The surface that this nanobody covered on its target, an NlpC/P60 domain-containing protein from Frankia, centered on an alanine-rich helix flanked by loops and by nonpolar side chains from nearby strands. Alanine offers only a methyl group, so a helix rich in it lets a partner come close to its backbone. All structures and binding outcomes described here came from computation, and none was measured.

Target sequence: MRKFREPDYGENGFDCSGLTRAAYAAAGITIPRVAQDQFDAGPRLSPGTPLEIGDLVFYGTSEFDITHVGIYIGSGNMVNAPRRGAPVRTETYVRSSYRGATRPAA

Starting nanobody sequence: EVQLVESGGGLVQPGGSLTLSCAASGFTLSSYVMAWYRQAPGKKRELVAYIFTSGNTAYMKSVKGRFTISRDNAKNSVYLQMNSLRAEDTAVYYCAAGRWAFVWSYWGQGTLVTVSS

Backbone model:
């Protein structure tokens, strides 16, 4: 009875970092508006640290040019707003542009 | 065992009102973000509203002003008050729960709302 977990959600009003900020705000945690600032605010996970649900996962050409962020949802997947105007959707978090993850405090 | 059970769906005429309920068991609802989604035939499931752990609320544009999400932590339940219903509100309505918005760990089975004259 939990077989509807990963469909597209149809939320169209977010860009990538707007979604992550809204997700955390609902949980009572404020994070920066811009993806680069979210990455820089950390706390960054050490390489090799297993991801946990809720971790922010970041992409870019370098650690100084972060262009995308999503939220890890387990099983190798993230939820993200791939661009403004596109639906929020679930995708693999694994990309060649992956730059690391953060775990904002509760 | 975590469960979310929706109730209160039914047939209602345009302009009418309906209250949906979502009863949670197996977890303390007050520490979760709770949401209502809906899925109309042939369409993708879409967010309707969600309620923060603080009790603050957010609504999709098409329902703002007509629908109200609320929670009753003592009854471990979330509600969706639907007013001024329109034919386009016809859908199966789902309750969802997560530690963050958009990261939903639990879903209910859904309750059908039909708005038809």
């Amino acid at each position: 009875m939990r077989k509807f977990r990963e469909p597209d959600y149809g939320e169209n009003g977010f860009d990538c970092s707007g979604l992550t900020r809204a997700a955390y705000a609902a949980a009572g945690i404020t994070i920066p508006r811009v993806a680069q600032d979210q990455f820089d605010a950390g706390p960054r996970l050490s390489p090799g640290t297993p991801l946990e649900i809720g971790d922010l996962v970041f992409y870019g050409t370098s650690e100084f040019d972060i262009t995308h962020v999503g939220i890890y949802i387990g099983s190798g997947n993230m939820v993200n707003a791939p661009r403004r105007g596109a639906p929020v959707r679930t995708e693999t978090y694994v990309r060649s542009s992956y730059r690391g993850a953060t775990r904002p405090a509760a | 065992e975590v469960q979310l059970v929706e109730s209160g769906g039914g047939l209602v005429q345009p302009g009418g009102s309906l209250t949906l309920s979502c009863a949670a068991s197996g977890f303390t609802l007050s520490s979760y973000v709770m949401a209502w989604y809906r899925q109309a035939p042939g369409k993708k499931r879409e967010l309707v509203a969600y309620i923060f752990t603080s009790g603050n609320t957010a609504y999709m544009k098409s329902v703002k002003g007509r629908f109200t999400i609320s929670r009753d932590n003592a009854k471990n339940s979330v509600y969706l008050q639907m007013n001024s219903l329109r034919a386009e509100d016809t859908a199966v309505y789902y309750c969802a729960a997560g530690r963050w918005a958009f990261v939903w760990s639990y879903w209910g089975q859904g309750t059908l709302v039909t708005v038809s004259s």

Residues were numbered sequentially along each chain, without an antibody numbering scheme. In the starting model, binder Val33 in CDR1 and Tyr50 in CDR2 rested against target Ala26. Binder Phe52 covered target Ala25 and Ala26, and binder Thr53 hydrogen-bonded to the Ala26 backbone. CDR3 supplied a nonpolar run from Trp100 to Phe102 and Val103 that reached across the helix to the strands. Each trial applied one or two swaps to the current lead, the best design up to that point.

Trial 1 introduced Trp100Tyr/Ala101Val in CDR3, and predicted affinity was far lower. Binder Trp100 had lain against target Ala23, Tyr24, Ile53 and Gly54, while binder Ala101 had touched Ala23 and shared a backbone hydrogen bond with it. The variant could not be placed reliably on the target. A smaller ring may have covered too little surface, or a branched valine may have crowded the helix.

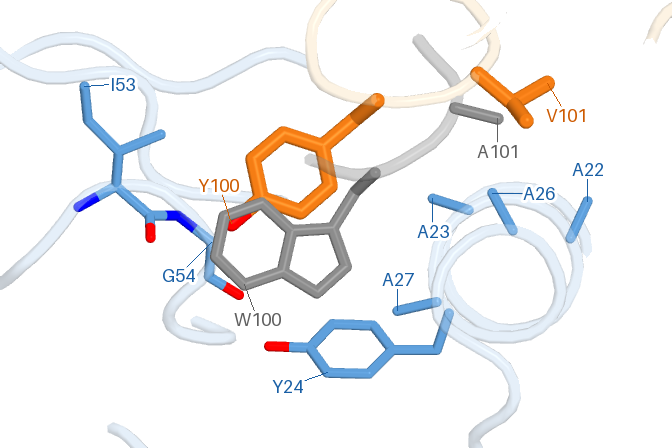
Trp100Tyr/Ala101Val is shown with old side chains in gray, new ones in orange and target residues, including Ala23, Tyr24, Ile53 and Gly54, in blue. These views use one predicted model apiece and draw its polar contacts as dashes; the text counts only contacts that most of the models share.

In trial 2, Val33Pro/Tyr50Leu scored far below the starting design. Both original side chains had met target Ala26, and no dependable binding arrangement emerged without them. Proline removes a backbone NH and can distort a strand, while leucine lacks the flat face of tyrosine, so either swap could have been responsible.

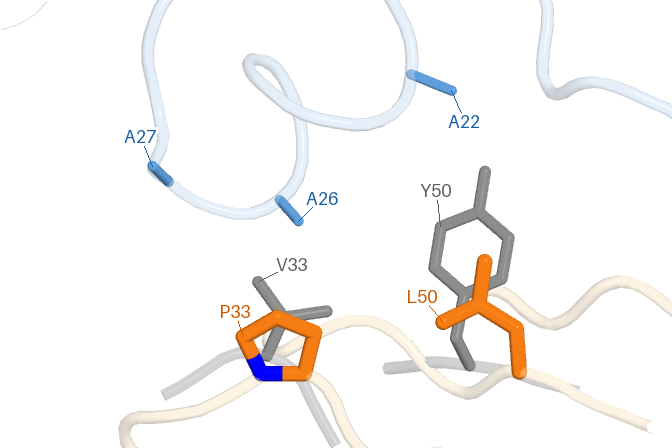
Val33Pro/Tyr50Leu is shown with target Ala22, Ala26 and Ala27.

Trial 3 combined Trp100Thr/Tyr106Trp, and predicted binding was greatly reduced. Binder Tyr106, further along CDR3, had made no lasting contact, whereas Trp100 had spanned the target's helix and its Ile53 and Gly54. The variant's position was uncertain. Threonine seemed too short to bridge that distance, although its effect was not tested separately.

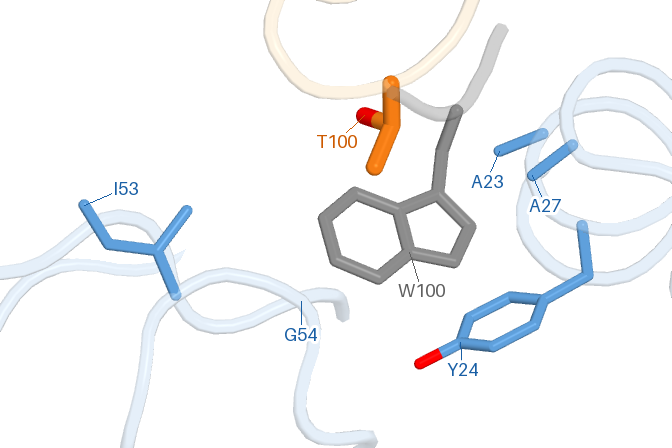
Trp100Thr appears beside target Ala23, Tyr24, Ile53 and Gly54.

Trial 4 made the single CDR2 swap Phe52His, which scored far above the starting design and became the current lead. Phenylalanine had covered target Ala25 and Ala26, whereas histidine touched only Ala26 as the binder shifted. Added contact therefore did not explain the gain. A smaller, polar ring may have been better suited to a stretch of helix with accessible backbone groups.

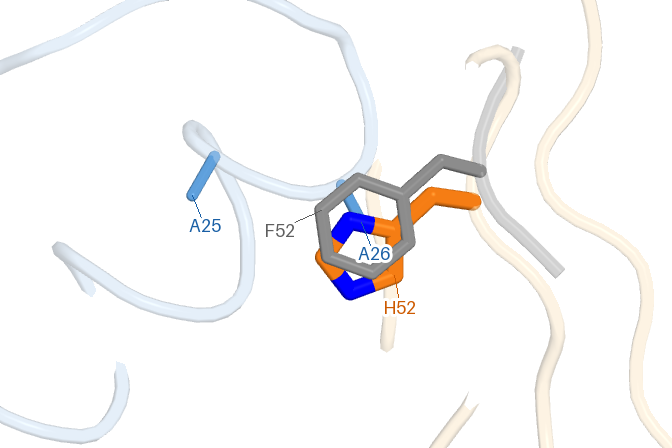
Phe52His is drawn with target Ala25 and Ala26.

With Thr53Ile/Asn56Thr in trial 5, predicted affinity was higher, and both CDR2 swaps were carried forward. Binder Ile53 kept the backbone-to-backbone hydrogen bond with target Ala26, gave up threonine's additional bond to that backbone, and gained nonpolar contact with target Ala27. Binder position 56 had no persistent contact before or after. The new packing was a plausible source of the gain, but the swaps were not separated.

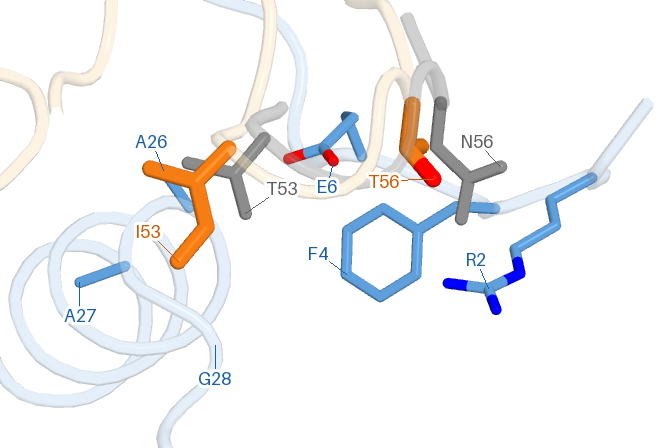
Thr53Ile/Asn56Thr is shown with target residues including Ala26, Ala27 and Gly28.

Ser54Glu/Phe102Leu, in trial 6, scored far below the current lead. Binder Phe102 had nestled among target Tyr9, Phe14, Leu19, Ala22 and Ala23, while Ser54 in CDR2 had no regular partner. No trustworthy model of the complex resulted. Leucine may have filled that hydrophobic patch less well than an aromatic ring, though the added charge could also have contributed.

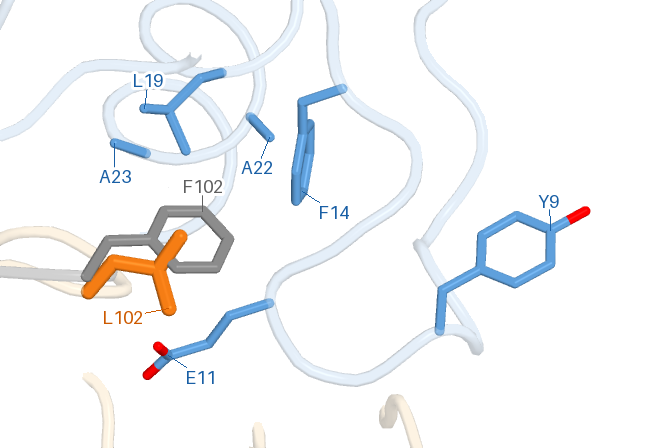
Phe102Leu appears with target Tyr9, Phe14, Leu19, Ala22 and Ala23.

Trial 7 tested the reversal His52Phe, and predicted binding was reduced. Both rings lay against target Ala25 and Ala26, so the identity of their neighbors did not explain the difference. Together with trial 4, this showed a computed preference for histidine in two backgrounds, perhaps reflecting its size or polarity.

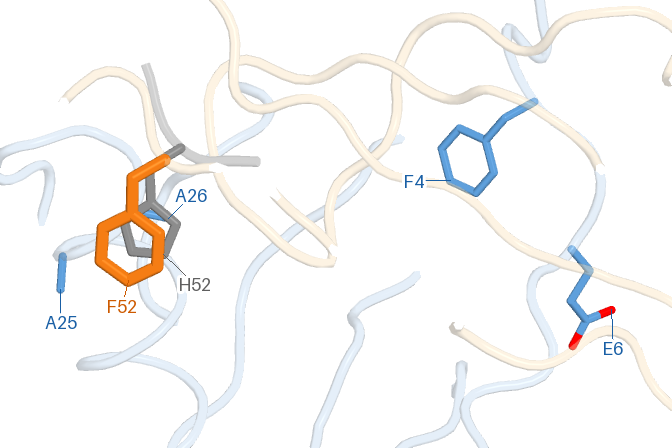
His52Phe is drawn with target Phe4, Glu6, Ala25 and Ala26.

Trial 8 brought Tyr50Gly/His52Pro into CDR2 and gave lower predicted affinity. Glycine lost the contact that tyrosine had made with target Ala26, and proline reached Ala26 but no longer Ala25. The binder also shifted, and its Phe102 parted from target Ala22. Changes in one loop thus appeared to loosen the packing of another.

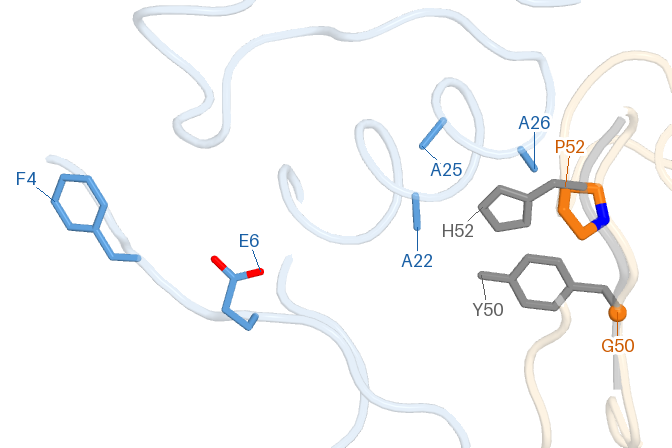
Tyr50Gly/His52Pro is shown with target residues including Ala22, Ala25 and Ala26.

For His52Trp/Trp100Ser in trial 9, predicted binding was sharply reduced. A bulky indole replaced the histidine beside target Ala25 and Ala26, and a small polar serine replaced the indole that had reached from target Ala23 to Gly54. With no reliable placement of the variant, crowding at the first site and lost packing at the second both remained possible.

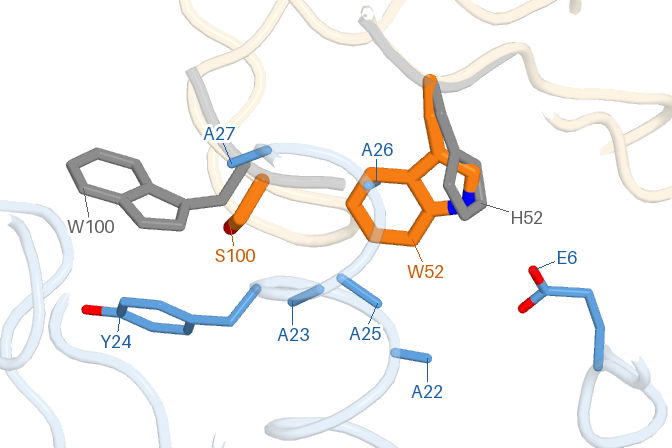
His52Trp/Trp100Ser is laid onto the earlier design's pose, with target Glu6 and Ala22 through Ala27.

Trial 10 paired His52Phe/Ala101Ile, and the variant scored far below the current lead. Binder His52 had touched target Ala25 and Ala26, and the backbone of binder Ala101 had bonded to that of target Ala23. The new complex was poorly defined. Since His52Phe alone had cost less, isoleucine probably added to the loss, perhaps because a branched side chain kept the backbones apart, a reading also consistent with valine in trial 1.

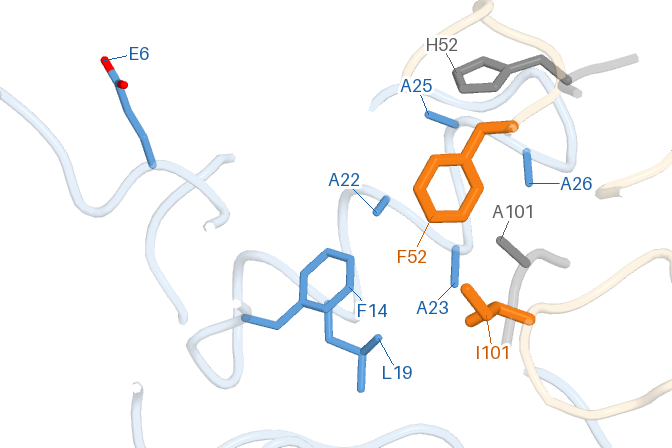
His52Phe/Ala101Ile appears with target residues including Ala22, Ala23, Ala25 and Ala26.

In trial 11, Ile53Pro/Phe102Leu gave much lower predicted affinity. Binder Ile53 had bonded to the target Ala26 backbone and touched Ala27, and binder Phe102 had occupied the patch around target Phe14 and Leu19. The variant found no convincing position. Proline cannot donate a backbone hydrogen bond and may have broken the link to Ala26, but Phe102Leu had also accompanied the large loss in trial 6.

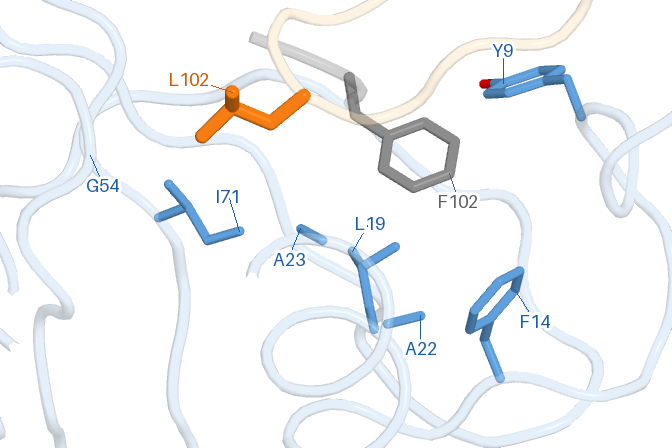
Phe102Leu is drawn with target residues including Tyr9, Phe14, Leu19 and Ala23.

Trial 12 placed two lysines in CDR2 through Tyr50Lys/Ala58Lys, and predicted binding was greatly reduced. Binder Tyr50 had leaned on target Ala26, while binder Ala58 had only grazed target Glu6. The variant's placement was too uncertain to show any salt bridge to that glutamate. Bringing charge against the nonpolar helix may have been costly.

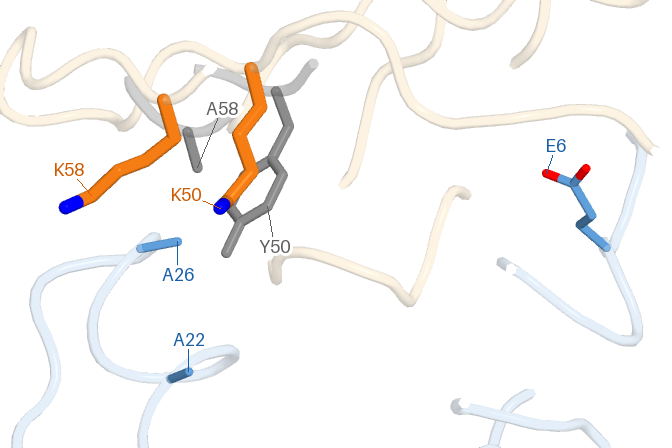
Tyr50Lys/Ala58Lys is shown with target Glu6, Ala22 and Ala26.

His52Leu/Trp100Tyr followed in trial 13 and scored far below the current lead. The binder adopted a different orientation, in which Leu52 lacked histidine's contacts with target Ala25 and Ala26. Binder Tyr100 left the tryptophan's site for target Glu11, Val79, Val88 and Arg89, hydrogen-bonding to the Val88 backbone. These new contacts evidently did not make up for the arrangement that was lost.

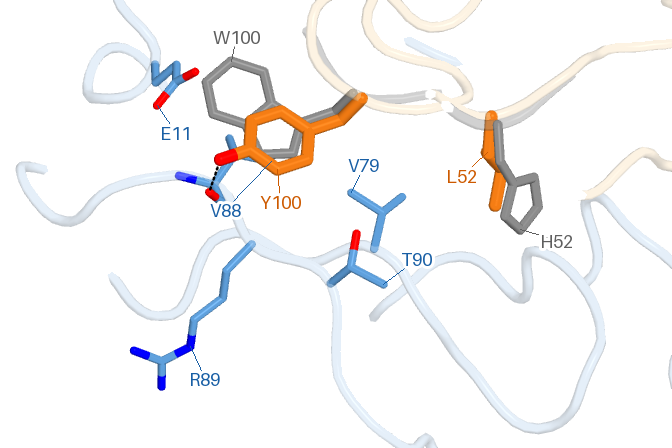
His52Leu/Trp100Tyr is shown with the old binder laid onto the new pose, beside target Glu11, Val79, Val88, Arg89 and Thr90.

Trial 14 introduced Ser54Trp/Phe102Trp, and predicted affinity was far lower. Binder Trp54 merely brushed target Gly28. Binder Trp102 retained target Phe14, Leu19, Ala22 and Ala23, lost Tyr9 and reached Val79 and Val88. The contacts gave no clear reason for so large a loss. Taken with the leucine variants, the result suggested that phenylalanine had the best-fitting shape, although position 102 was never changed alone in these trials.

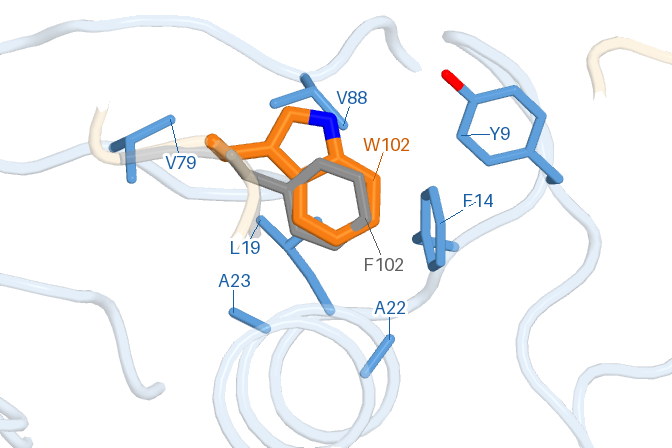
Phe102Trp appears with target residues including Phe14, Leu19, Val79 and Val88.

With His52Phe/Arg99Tyr in trial 15, predicted binding was strongly reduced. Binder His52 had covered target Ala25 and Ala26, while Arg99 in CDR3 had made only glancing contact with target Ala27. The variant had no well-defined binding mode. The loss exceeded that of His52Phe alone, hinting that arginine mattered in a way its contacts did not show, perhaps by supporting the loop's shape.

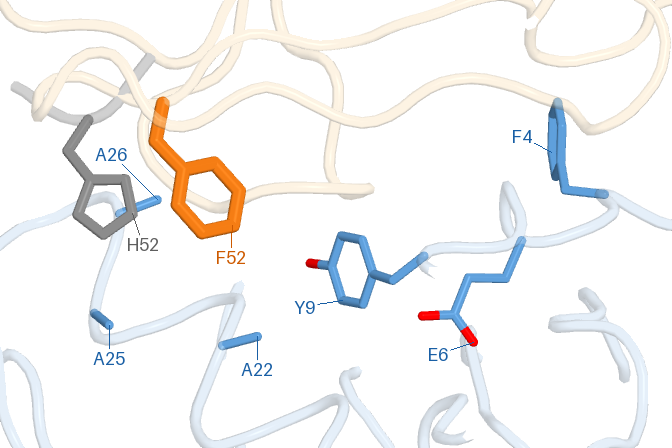
His52Phe is drawn with target residues including Ala22, Ala25 and Ala26.

Trial 16 combined Leu29Phe/Tyr59Ile, which scored above the current lead and replaced it. Binder position 29 in CDR1 made no sustained contact in either form, and Ile59 in CDR2 just reached target Asp8, where tyrosine had no stable partner. Direct contacts explained little. The binder shifted, however, and in the resulting model its His52 hydrogen-bonded to the backbone of target Ala25, so the pair may have acted indirectly.

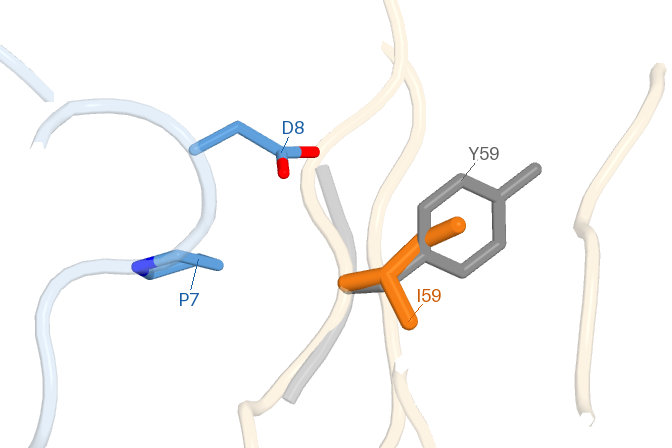
Tyr59Ile is shown with target Pro7 and Asp8.

In trial 17, His52Leu/Ala58Val gave far lower predicted affinity. Leucine still touched target Ala26 but lost both the packing and the hydrogen bond at Ala25. The binder moved, and its Tyr50 came away from Ala26, while binder position 58 had no consistent contact either way. The result fitted a preference for a hydrogen-bonding ring at position 52, without excluding an effect of the valine.

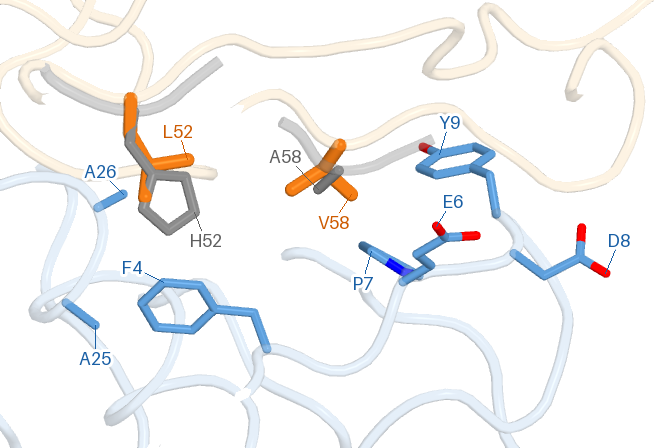
His52Leu/Ala58Val appears with target residues including Glu6, Asp8, Ala25 and Ala26.

Trial 18 made the single CDR3 swap Val103Ile, and the variant scored far below the current lead. Both side chains met target Ile71 and Ile73, but the binder shifted with isoleucine in place. The likeliest reading was that valine already fitted closely against these strand residues, and that even one extra methylene group displaced the binder.

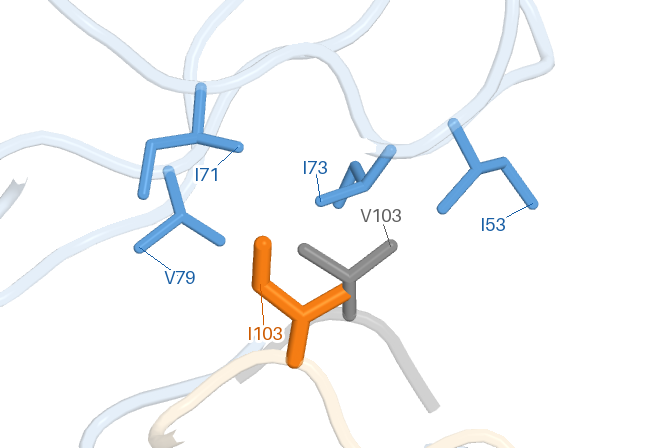
Val103Ile is drawn with target Ile53, Ile71, Ile73 and Val79.

The best design overall was that of trial 16, which carried Leu29Phe/Phe52His/Thr53Ile/Asn56Thr/Tyr59Ile. Its predicted affinity was far higher than that of the starting design, and its interface was modelled with confidence.

Final nanobody sequence: EVQLVESGGGLVQPGGSLTLSCAASGFTFSSYVMAWYRQAPGKKRELVAYIHISGTTAIMKSVKGRFTISRDNAKNSVYLQMNSLRAEDTAVYYCAAGRWAFVWSYWGQGTLVTVSS

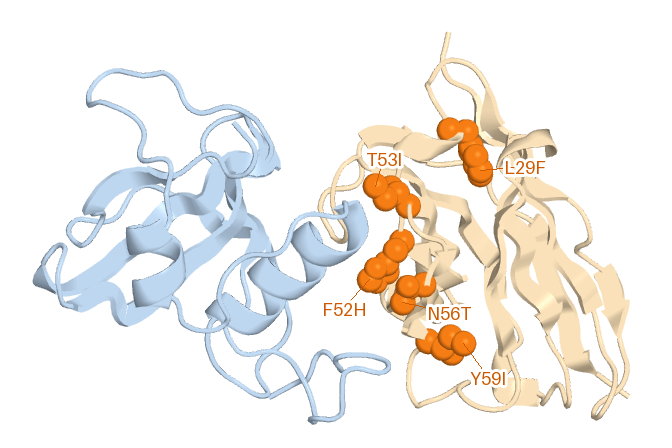
The whole final complex is shown with the target in pale blue, the binder in pale orange and the side chains that differ from the start as orange spheres.

Against this target, the predictions favored close nonpolar packing combined with hydrogen bonds to the helix backbone. The clearest preference was for histidine at binder position 52, a compact polar ring that could both cover target Ala25 and Ala26 and bond to the backbone there. Binder Val33 and Tyr50 completed the packing around Ala26, and binder Ile53 joined a backbone bond to Ala26 with nonpolar contact at target Ala27. In CDR3, the favored set was a broad tryptophan at 100 reaching from the helix to target Ile53 and Gly54, a small alanine at 101 beside the target Ala23 backbone, phenylalanine at 102 against target Phe14 and Leu19, and valine at 103 against target Ile71 and Ile73.

The predictions disfavored phenylalanine at binder position 52 and isoleucine at 103, each tested alone. Paired swaps argued more tentatively against smaller residues at 100, branching at 101, leucine or tryptophan at 102, replacement of Tyr50 or Arg99, and proline at the binder positions facing the helix. On the whole, they favored side chains that closely matched the available space and left the binder's backbone free to meet the target's.